The target is a transglycosylase SLT domain-containing protein from Paracidovorax wautersii.

Target sequence: MVTQNALSADADQCIAAAAQYHRVNAEVLRSILNIESGFKPGTVSKNTDQSIDVGMGGTNSIHFPELAKFGITPQHLLAPCNSIFTTAWLLGRAVRRHGESWYGYAAFHSTTPYFNSRYQILIHNDLVRRGRKNGTLISVPPLKAP

Starting antibody Fv, with heavy (H:) and light (L:) chains each numbered sequentially: VH: DVQLQESGPSLVKPSQTLSLTCSVTGDSIEDEYWSWIRKFPGNRLEYMGYVKDEDDTAYNPSLKSRISITRDTSKNQYYLDLNSVTTEDTATYYCANYKGNYWGQGTLVTVSA VL: DIVLTQSPATLSVTPGNSVSLSCRASQSILILLHWYQQKSHESPRLLIKFADDLQSGIPSRFSGSGSGTDFTLSINSVETEDFGMYFCQQTDNFPTTFGGGTKLEIK

Predicted complex (target, then binder):
Amino acid sequence: MVTQNALSADADQCIAAAAQYHRVNAEVLRSILNIESGFKPGTVSKNTDQSIDVGMGGTNSIHFPELAKFGITPQHLLAPCNSIFTTAWLLGRAVRRHGESWYGYAAFHSTTPYFNSRYQILIHNDLVRRGRKNGTLISVPPLKAP
Amino acid sequence: DVQLQESGPSLVKPSQTLSLTCSVTGDSIEDEYWSWIRKFPGNRLEYMGYVKDEDDTAYNPSLKSRISITRDTSKNQYYLDLNSVTTEDTATYYCANYKGNYWGQGTLVTVSA
Amino acid sequence: DIVLTQSPATLSVTPGNSVSLSCRASQSILILLHWYQQKSHESPRLLIKFADDLQSGIPSRFSGSGSGTDFTLSINSVETEDFGMYFCQQTDNFPTTFGGGTKLEIK
């Protein structure tokens, strides 16, 4: 169960700055942060494939060697603004590679069709709940892929 | 079923370049980080660096200008070059993936006049 | 560089008894601490990732715990095949570093 935390004023400023800097949609970035951690800084989650996700944006350990080149450690991702900027960077890469589309936004999470479509629904539902998108909530497919 | 095997000289003279090859079987070396680690006499392990592609390498600062790690995807191999060796570079050299779940058998390299 | 201090340097144990090996980091590394076993004439073998995540094929008598700076590898009911060197490794900060090791030997 994902628990949503209230977003601090400092985190709001980081989201706006990161979205502007990386040229990504700020509302999509906000949705991703909510989906990944419910805006909880310092989140560490273990995955079934022997990887971990760290920080408010759920940065996967597959990215840690690349981040280390830039002097960013997994410890740094516990700070909200560092995690938010890293998330915006990854989202920007996904959109640049896959297009400015719902598929492209969800490519932040996965390019596997089942998991991408599921993540699109998570983003859609978050936007609808926040009044940023018209529509109704869509039933979320299970985590176990067919 | 992934296997790593180091190969290269077991004896190198001071001031020469130590060159080792890691041959990987059972999977492609693309899209993964590949490391060199060495173990000195006295059981001290030192991480030397990694390669993923020509633009994504990182080296231990203790070795910075002396080390080069490269790869050849057509041969499914990656390489260590350590320049200007001294007797202090005598160690067992291992190739391994960055995740640490695949290691080669290790090769002892002695630097001696 | 992050220094990992392992203690004791040598641990003598009778098979069947339980032991704990310590690894202390010079600064917080969250749970980014991994444990390896290295027996004589073998390469290192990954036992535990991320402080407590037991790797596939490793016996359940091995377990890990800790976060931040203090980490423990526990072996419940040591078997004769368990003797050898044990190393911890951190991957929070580059370069990744290893501890000095603990030698587990028969008493």
């Amino acid at each position: 169960m994902v628990t949503q935390n209230a977003l601090s004023a400092d985190a709001d400023q980081c989201i706006a700055a990161a979205a502007q800097y990386h040229r990504v949609n700020a509302e999509v970035l906000r949705s991703i942060l909510n989906i990944e951690s419910g805006f909880k800084p310092g989140t560490v989650s273990k995955n079934t494939d022997q990887s971990i996700d760290v920080g408010m944006g759920g940065t996967n350990s597959i990215h840690f060697p690349e981040l280390a080149k830039f002097g960013i450690t997994p410890q740094h991702l516990l700070a909200p603004c560092n995690s938010i900027f890293t998330t915006a960077w990854l989202l920007g890469r996904a959109v640049r590679r896959h297009g400015e589309s719902w598929y492209g936004y969800a490519a932040f999470h996965s390019t596997t069709p089942y998991f991408n479509s599921r993540y699109q629904i998570l983003i859609h539902n978050d936007l609808v709940r926040r009044g940023r998108k018209n529509g109704t909530l869509i039933s979320v497919p299970p985590l176990k892929a067919p | 079923d992934v296997q790593l095997q180091e190969s290269g000289p077991s004896l190198v003279k001071p001031s020469q370049t130590l060159s080792l090859t890691c041959s990987v079987t059972g999977d492609s070396i693309e899209d993964e980080y590949w490391s060199w680690i060495r173990k000195f006499p006295g059981n001290r392990l030192e991480y030397m660096g990694y390669v993923k592609d020509e633009d994504d390498t990182a080296y231990n600062p203790s070795l910075k200008s002396r080390i080069s790690i490269t790869r050849d995807t057509s041969k499914n191999q990656y390489y260590l070059d350590l320049n200007s060796v001294t007797t202090e570079d005598t160690a067992t050299y291992y190739c391994a993936n960055y995740k640490g779940n695949y290691w080669g058998q290790g090769t002892l390299v002695t630097v001696s006049a | 560089d992050i220094v990992l201090t392992q203690s004791p340097a040598t641990l003598s144990v009778t098979p069947g008894n339980s032991v704990s090996l310590s690894c202390r980091a010079s600064q917080s590394i969250l749970i980014l601490l991994h444990w390896y076993q290295q027996k004589s004439h073998e390469s290192p073998r990954l036992l535990i990732k991320f402080a407590d995540d037991l790797q596939s094929g490793i016996p359940s008598r091995f377990s890990g715990s800790g976060s931040g700076t203090d980490f423990t590898l526990s072996i419940n009911s040591v078997e004769t095949e368990d003797f050898g060197m044990y190393f911890c490794q951190q991957t929070d900060n580059f370069p990744t570093t290893f501890g000095g090791g603990t030698k587990l030997e028969i008493k």

Every structure and every effect on binding described here is predicted by computation, not measured.

## Design 1

What does L:Ile29Gln, in CDR-L1, do to the starting antibody? It is predicted to be harmful. The isoleucine only grazes target Gln75, and with glutamine the antibody cannot be placed reliably. So faint a contact hardly explains the result; the isoleucine may support the loop's shape.

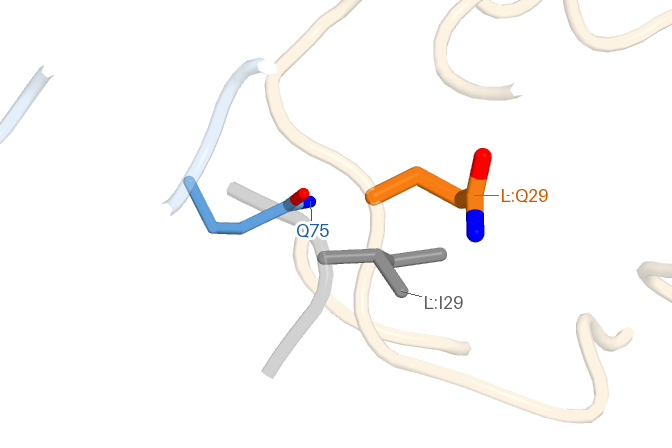
L:Ile29Gln near target Gln75, with the old side chain gray, the new one orange and target residues blue. Here and below, any dashes link polar atoms that lie close in one sampled model; the description keeps to bonds found in a majority of the models.

## Design 2

How do L:Phe50Gln and L:Gln55Leu fare in CDR-L2? The pair ranks far lower than the start, still the incumbent. L:Phe50 lies against target Ser51 and Ile52 and makes a backbone hydrogen bond with Lys46, while L:Gln55 just brushes Gln50. The mutant's pose is uncertain. Losing the aromatic ring is a plausible cause, though neither mutation is tested alone.

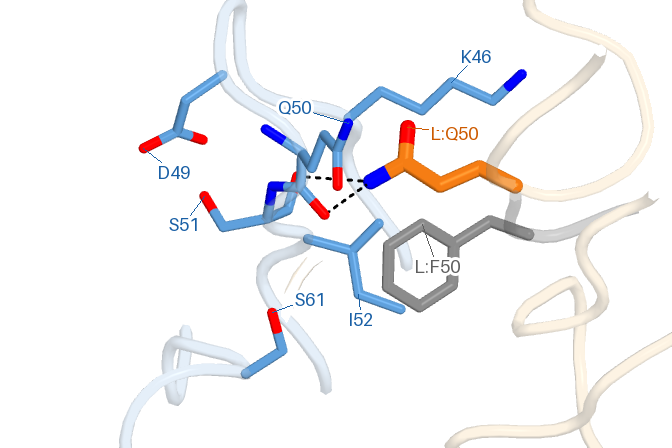
L:Phe50Gln among target Lys46, Gln50, Ser51 and Ile52.

## Design 3

What about H:Lys99Gln in CDR-H3 with L:Asp92Met in CDR-L3? Together they are predicted to be very harmful. H:Lys99 has no lasting contact with the target, but L:Asp92 hydrogen-bonds to the backbone of target Gln75, a job methionine does poorly. That loss may matter, although no dependable pose emerges to show it.

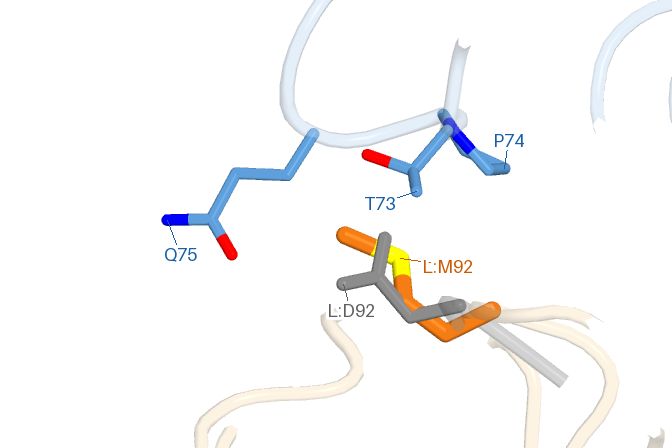
L:Asp92Met beside target Thr73, Pro74 and Gln75.

## Design 4

Where do L:Leu30Ile and L:Leu54Glu leave the antibody? It ranks higher and becomes the incumbent. L:Leu30 rests against target Gln75 and Leu78; isoleucine, which branches closer to the backbone, keeps both and adds Pro74. Nearby, L:Leu32 gains contact with target Ile52. L:54 only skims target Gln50 with either side chain, so a snugger CDR-L1 is the likelier, though unproven, explanation.

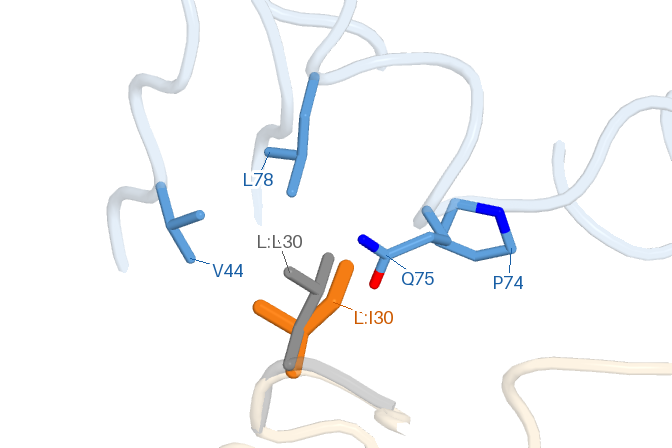
L:Leu30Ile with target Val44, Pro74, Gln75 and Leu78.

## Design 5

What follows from H:Asp56Gln in CDR-H2 plus L:Asp53Arg in CDR-L2? This design ranks far lower. H:Asp56 forms a salt bridge with target Lys69, despite sitting close to the like-charged Glu66, and L:Asp53 lightly touches target Lys46 and Gln50. The mutant has no trustworthy pose. Arginine could repel Lys46 and glutamine gives up the salt bridge, so either may contribute.

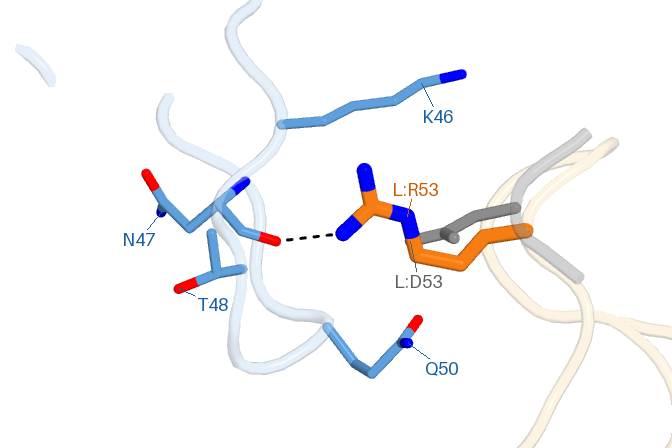
L:Asp53Arg near target Lys46, Asn47, Thr48 and Gln50.

## Design 6

How does H:Ala58Leu, in CDR-H2, compare with the incumbent? It is predicted to be very helpful and is carried forward. Alanine makes no consistent contact, whereas leucine reaches target Ala68 and Lys69 on a helix. Lysine's long hydrocarbon stem can partner a nonpolar side chain, so the gain probably comes from covering this surface. Made alone, the mutation earns the credit.

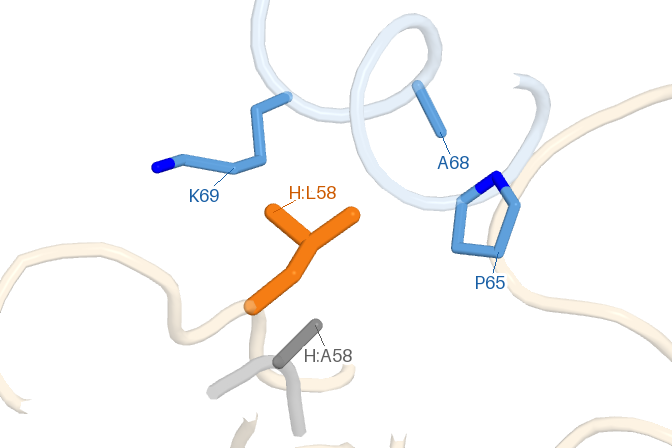
H:Ala58Leu next to target Pro65, Ala68 and Lys69.

## Design 7

What happens with H:Leu58Met and L:Asp53Val? The pair ranks lower. Methionine meets target Ala68 and Lys69 just as leucine does. In the current incumbent, L:Asp53 forms a salt bridge with target Lys46; valine touches Lys46 and Gln50 but cannot pair charges. Hydrogen bonds from L:Phe50 to Lys46 and from L:Gln55 to Gln50 also vanish, as does the contact of H:Tyr50 with Lys69. A loosened polar network may be responsible, but the two mutations cannot be separated.

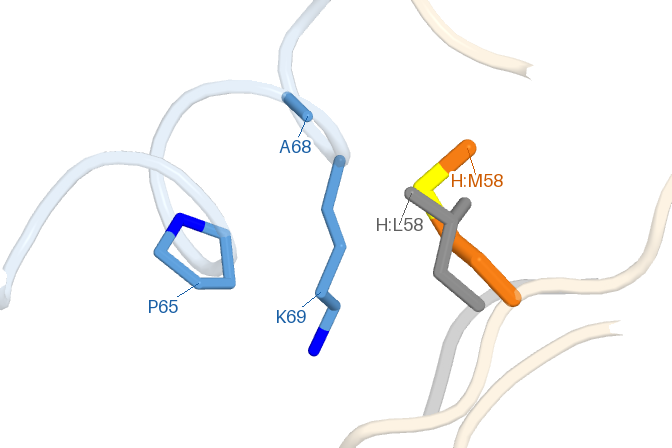
H:Leu58Met next to target Pro65, Ala68 and Lys69.

## Design 8

And if H:Leu58Met comes with L:Ile30Pro? The combination is predicted to be very harmful. The incumbent's H:Leu58 covers target Ala68 and Lys69, and its L:Ile30 covers Pro74, Gln75 and Leu78; the mutant cannot be positioned with confidence. Since methionine retains its contacts in the previous design, suspicion falls on proline, which restricts the backbone and may distort CDR-L1.

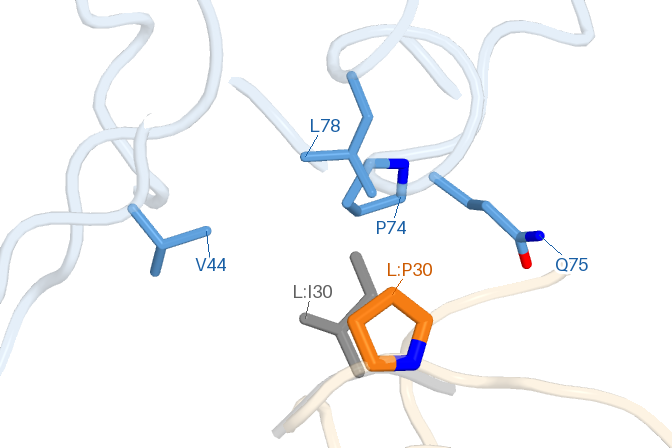
L:Ile30Pro with target Val44, Pro74, Gln75 and Leu78.

## Design 9

How does the antibody respond to H:Tyr33Arg in CDR-H1 and L:Asp92Ser? It ranks lower. Arginine keeps the tyrosine's contact with target Pro65 and also reaches Ile62, hydrogen-bonding to its backbone. Serine gives up the bond to target Gln75 and merely grazes Pro74.

Elsewhere, H:Leu58, L:Ile31 and L:Phe50 gain contacts, but H:Tyr50 loses its hydrogen bond to Pro65 and its contact with Lys69, and H:Asp56 loses its salt bridge. The new contacts apparently fail to repay those displaced.

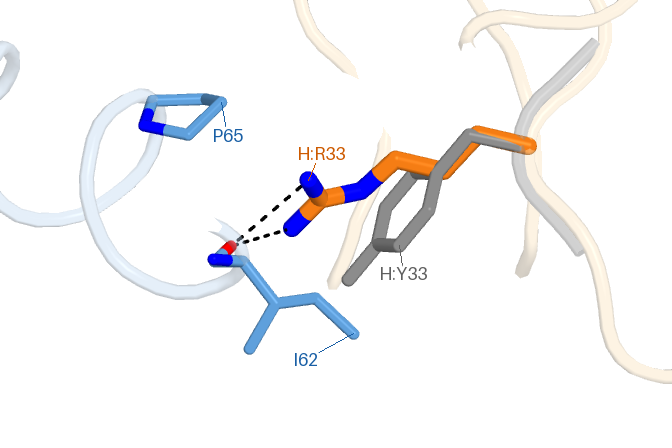
H:Tyr33Arg near target Ile62 and Pro65, with the old binder laid onto the new pose.

## Design 10

What is the effect of L:Asp52Glu in CDR-L2 with L:Thr91Trp in CDR-L3? They rank far lower than the incumbent. Glutamate preserves the salt bridge to target Lys46, and tryptophan, like threonine, scarcely meets Pro74. The losses lie elsewhere: H:Tyr50 leaves Lys69, L:Leu32 leaves Ile52, and L:Phe50 drops its backbone bond to Lys46. Both replacements are larger and may nudge neighbours out of place.

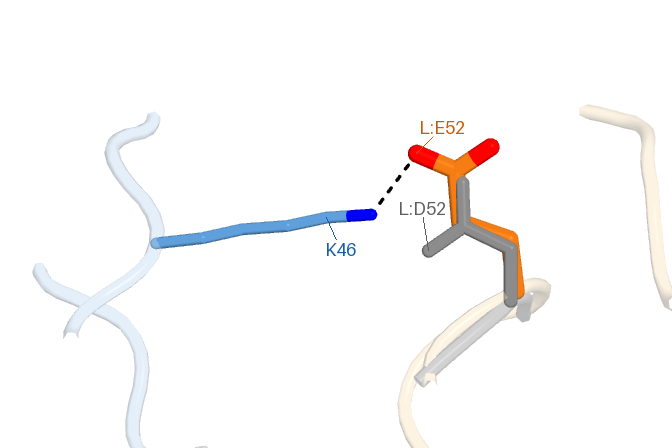
L:Asp52Glu facing target Lys46.

## Design 11

What comes of H:Tyr98Gly, in CDR-H3? It is predicted to be very harmful. The tyrosine sits against target Pro65, a pairing that suits an aromatic ring. Glycine has no side chain to offer, and H:Tyr50 also loses touch with target Lys69. This lone mutation shows that the tyrosine matters to the prediction, probably through its contact with the proline and perhaps by steadying the loop.

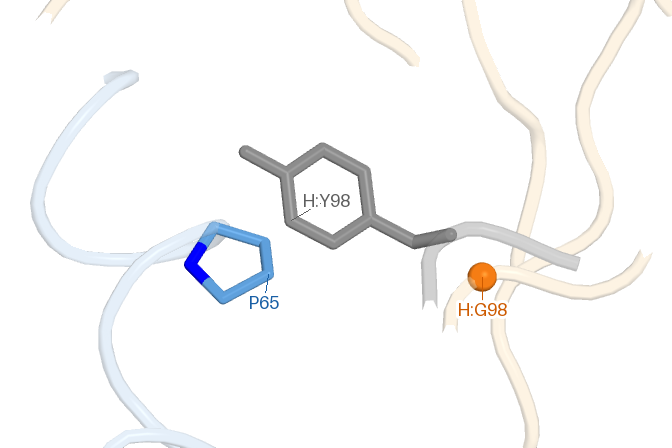
H:Tyr98Gly beside target Pro65.

## Design 12

How do H:Asp56Asn and L:Asp53Thr turn out? The pair is predicted to be helpful and becomes the incumbent. Asparagine exchanges the salt bridge to target Lys69 for a hydrogen bond and removes the negative charge near Glu66. Threonine gives up the salt bridge to target Lys46 and settles against Gln50. H:Tyr50 loses Lys69 and L:Phe50 loses Ser51, so those contacts seem dispensable.

Relief of repulsion may explain the gain. Yet glutamine at H:56 is also neutral and ranks far lower in design 5, so side-chain length or the accompanying change at L:53 probably matters too.

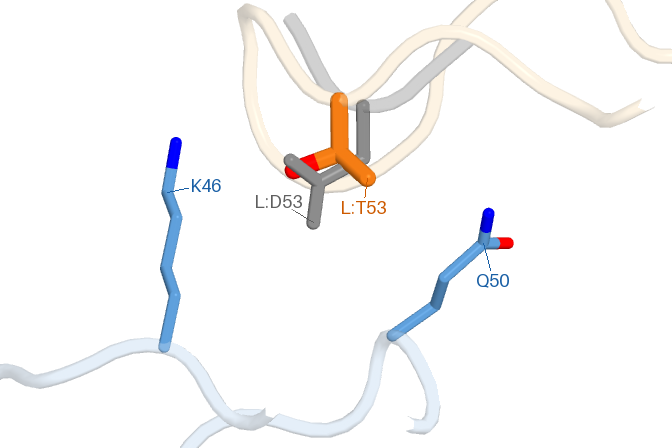
L:Asp53Thr near target Lys46 and Gln50.

## Design 13

What do H:Tyr98Leu and L:Ile31Leu, the latter in CDR-L1, bring? This design ranks far lower. Unlike tyrosine, leucine at H:98 fails to hold target Pro65. L:Ile31 touches target Val44 and Ile52, but its replacement keeps only Val44. L:Leu32 also loses Phe64, while L:Phe50 regains Ser51. The result echoes the glycine at H:98, suggesting that a nonpolar chain cannot stand in for the ring, though L:Leu31 may share the blame.

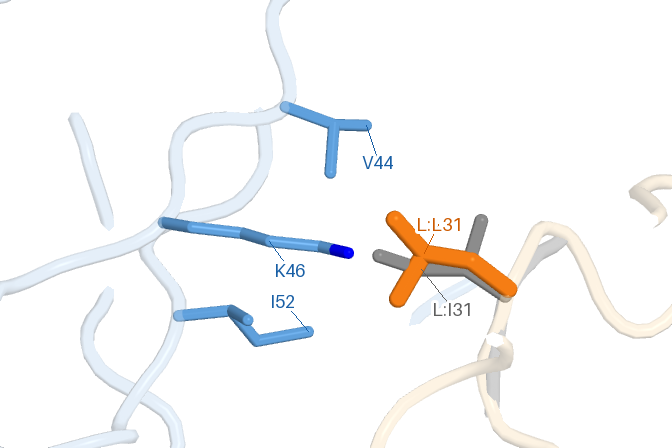
L:Ile31Leu among target Val44, Lys46 and Ile52.

## Design 14

Where do L:Thr53Ser and L:Glu54Leu land? They are predicted to be harmless, ranking about level with the incumbent, which stays. Serine loses threonine's contact with target Gln50 and only brushes Lys46. Leucine makes a backbone hydrogen bond with Gln50, which glutamate just skims, and L:Ser28 gains one with Gln75. These small changes may cancel out.

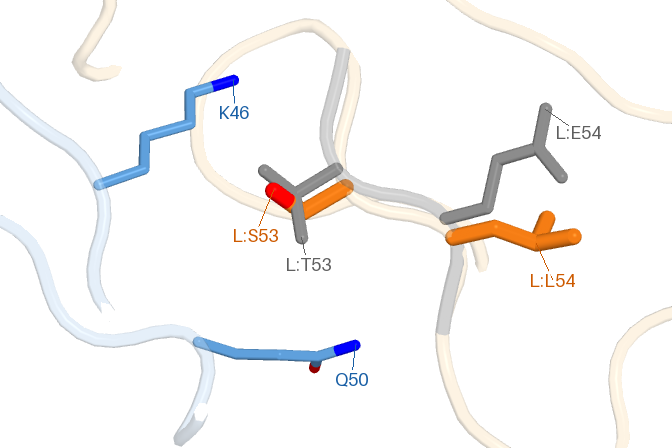
L:Thr53Ser and L:Glu54Leu near target Lys46 and Gln50.

## What the predictions favor

The best design overall is design 12, which carries H:Asp56Asn, H:Ala58Leu, L:Leu30Ile, L:Asp53Thr and L:Leu54Glu. It ranks far higher than the start, and its predicted interface is confident.

Its sequence: VH: DVQLQESGPSLVKPSQTLSLTCSVTGDSIEDEYWSWIRKFPGNRLEYMGYVKDEDNTLYNPSLKSRISITRDTSKNQYYLDLNSVTTEDTATYYCANYKGNYWGQGTLVTVSA VL: DIVLTQSPATLSVTPGNSVSLSCRASQSIIILLHWYQQKSHESPRLLIKFADTEQSGIPSRFSGSGSGTDFTLSINSVETEDFGMYFCQQTDNFPTTFGGGTKLEIK

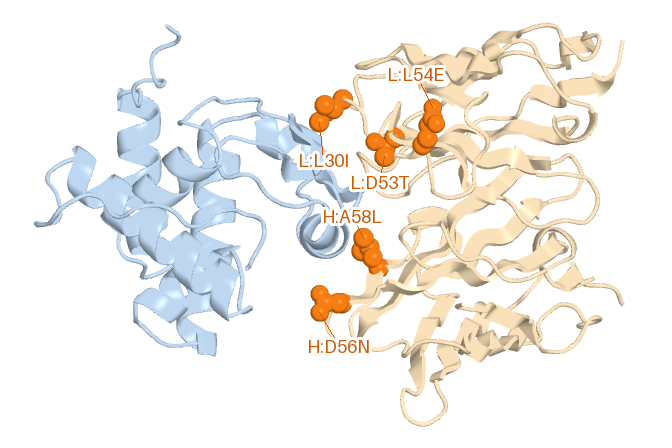
The whole final complex, with the target pale blue, the binder pale orange and side chains that differ from the start as orange spheres.

On the heavy chain, the predictions favor tyrosines at H:33, H:50 and H:98 around target Pro65, and leucine at H:58 against Ala68 and Lys69. The evidence is cleanest for H:98 and H:58, each changed alone. Asparagine at H:56 appears to suit Lys69 without placing a like charge beside Glu66.

On the light chain, they favor branched nonpolar residues from L:29 to L:32, with the last three covering target Val44, Ile52, Phe64, Pro74, Gln75 and Leu78. The best design also retains L:Phe50 against Ile52, L:Asp52 paired with Lys46, and L:Asp92 bonded to the backbone of Gln75. Small polar residues appear to suit L:53, and L:54 seems tolerant.

The predictions argue most directly against glutamine at L:29 and glycine at H:98. From paired mutations, and so less certainly, they also discourage proline at L:30, positive charge near target Lys46, larger side chains at L:52 and L:91, and giving up L:Phe50 or L:Asp92.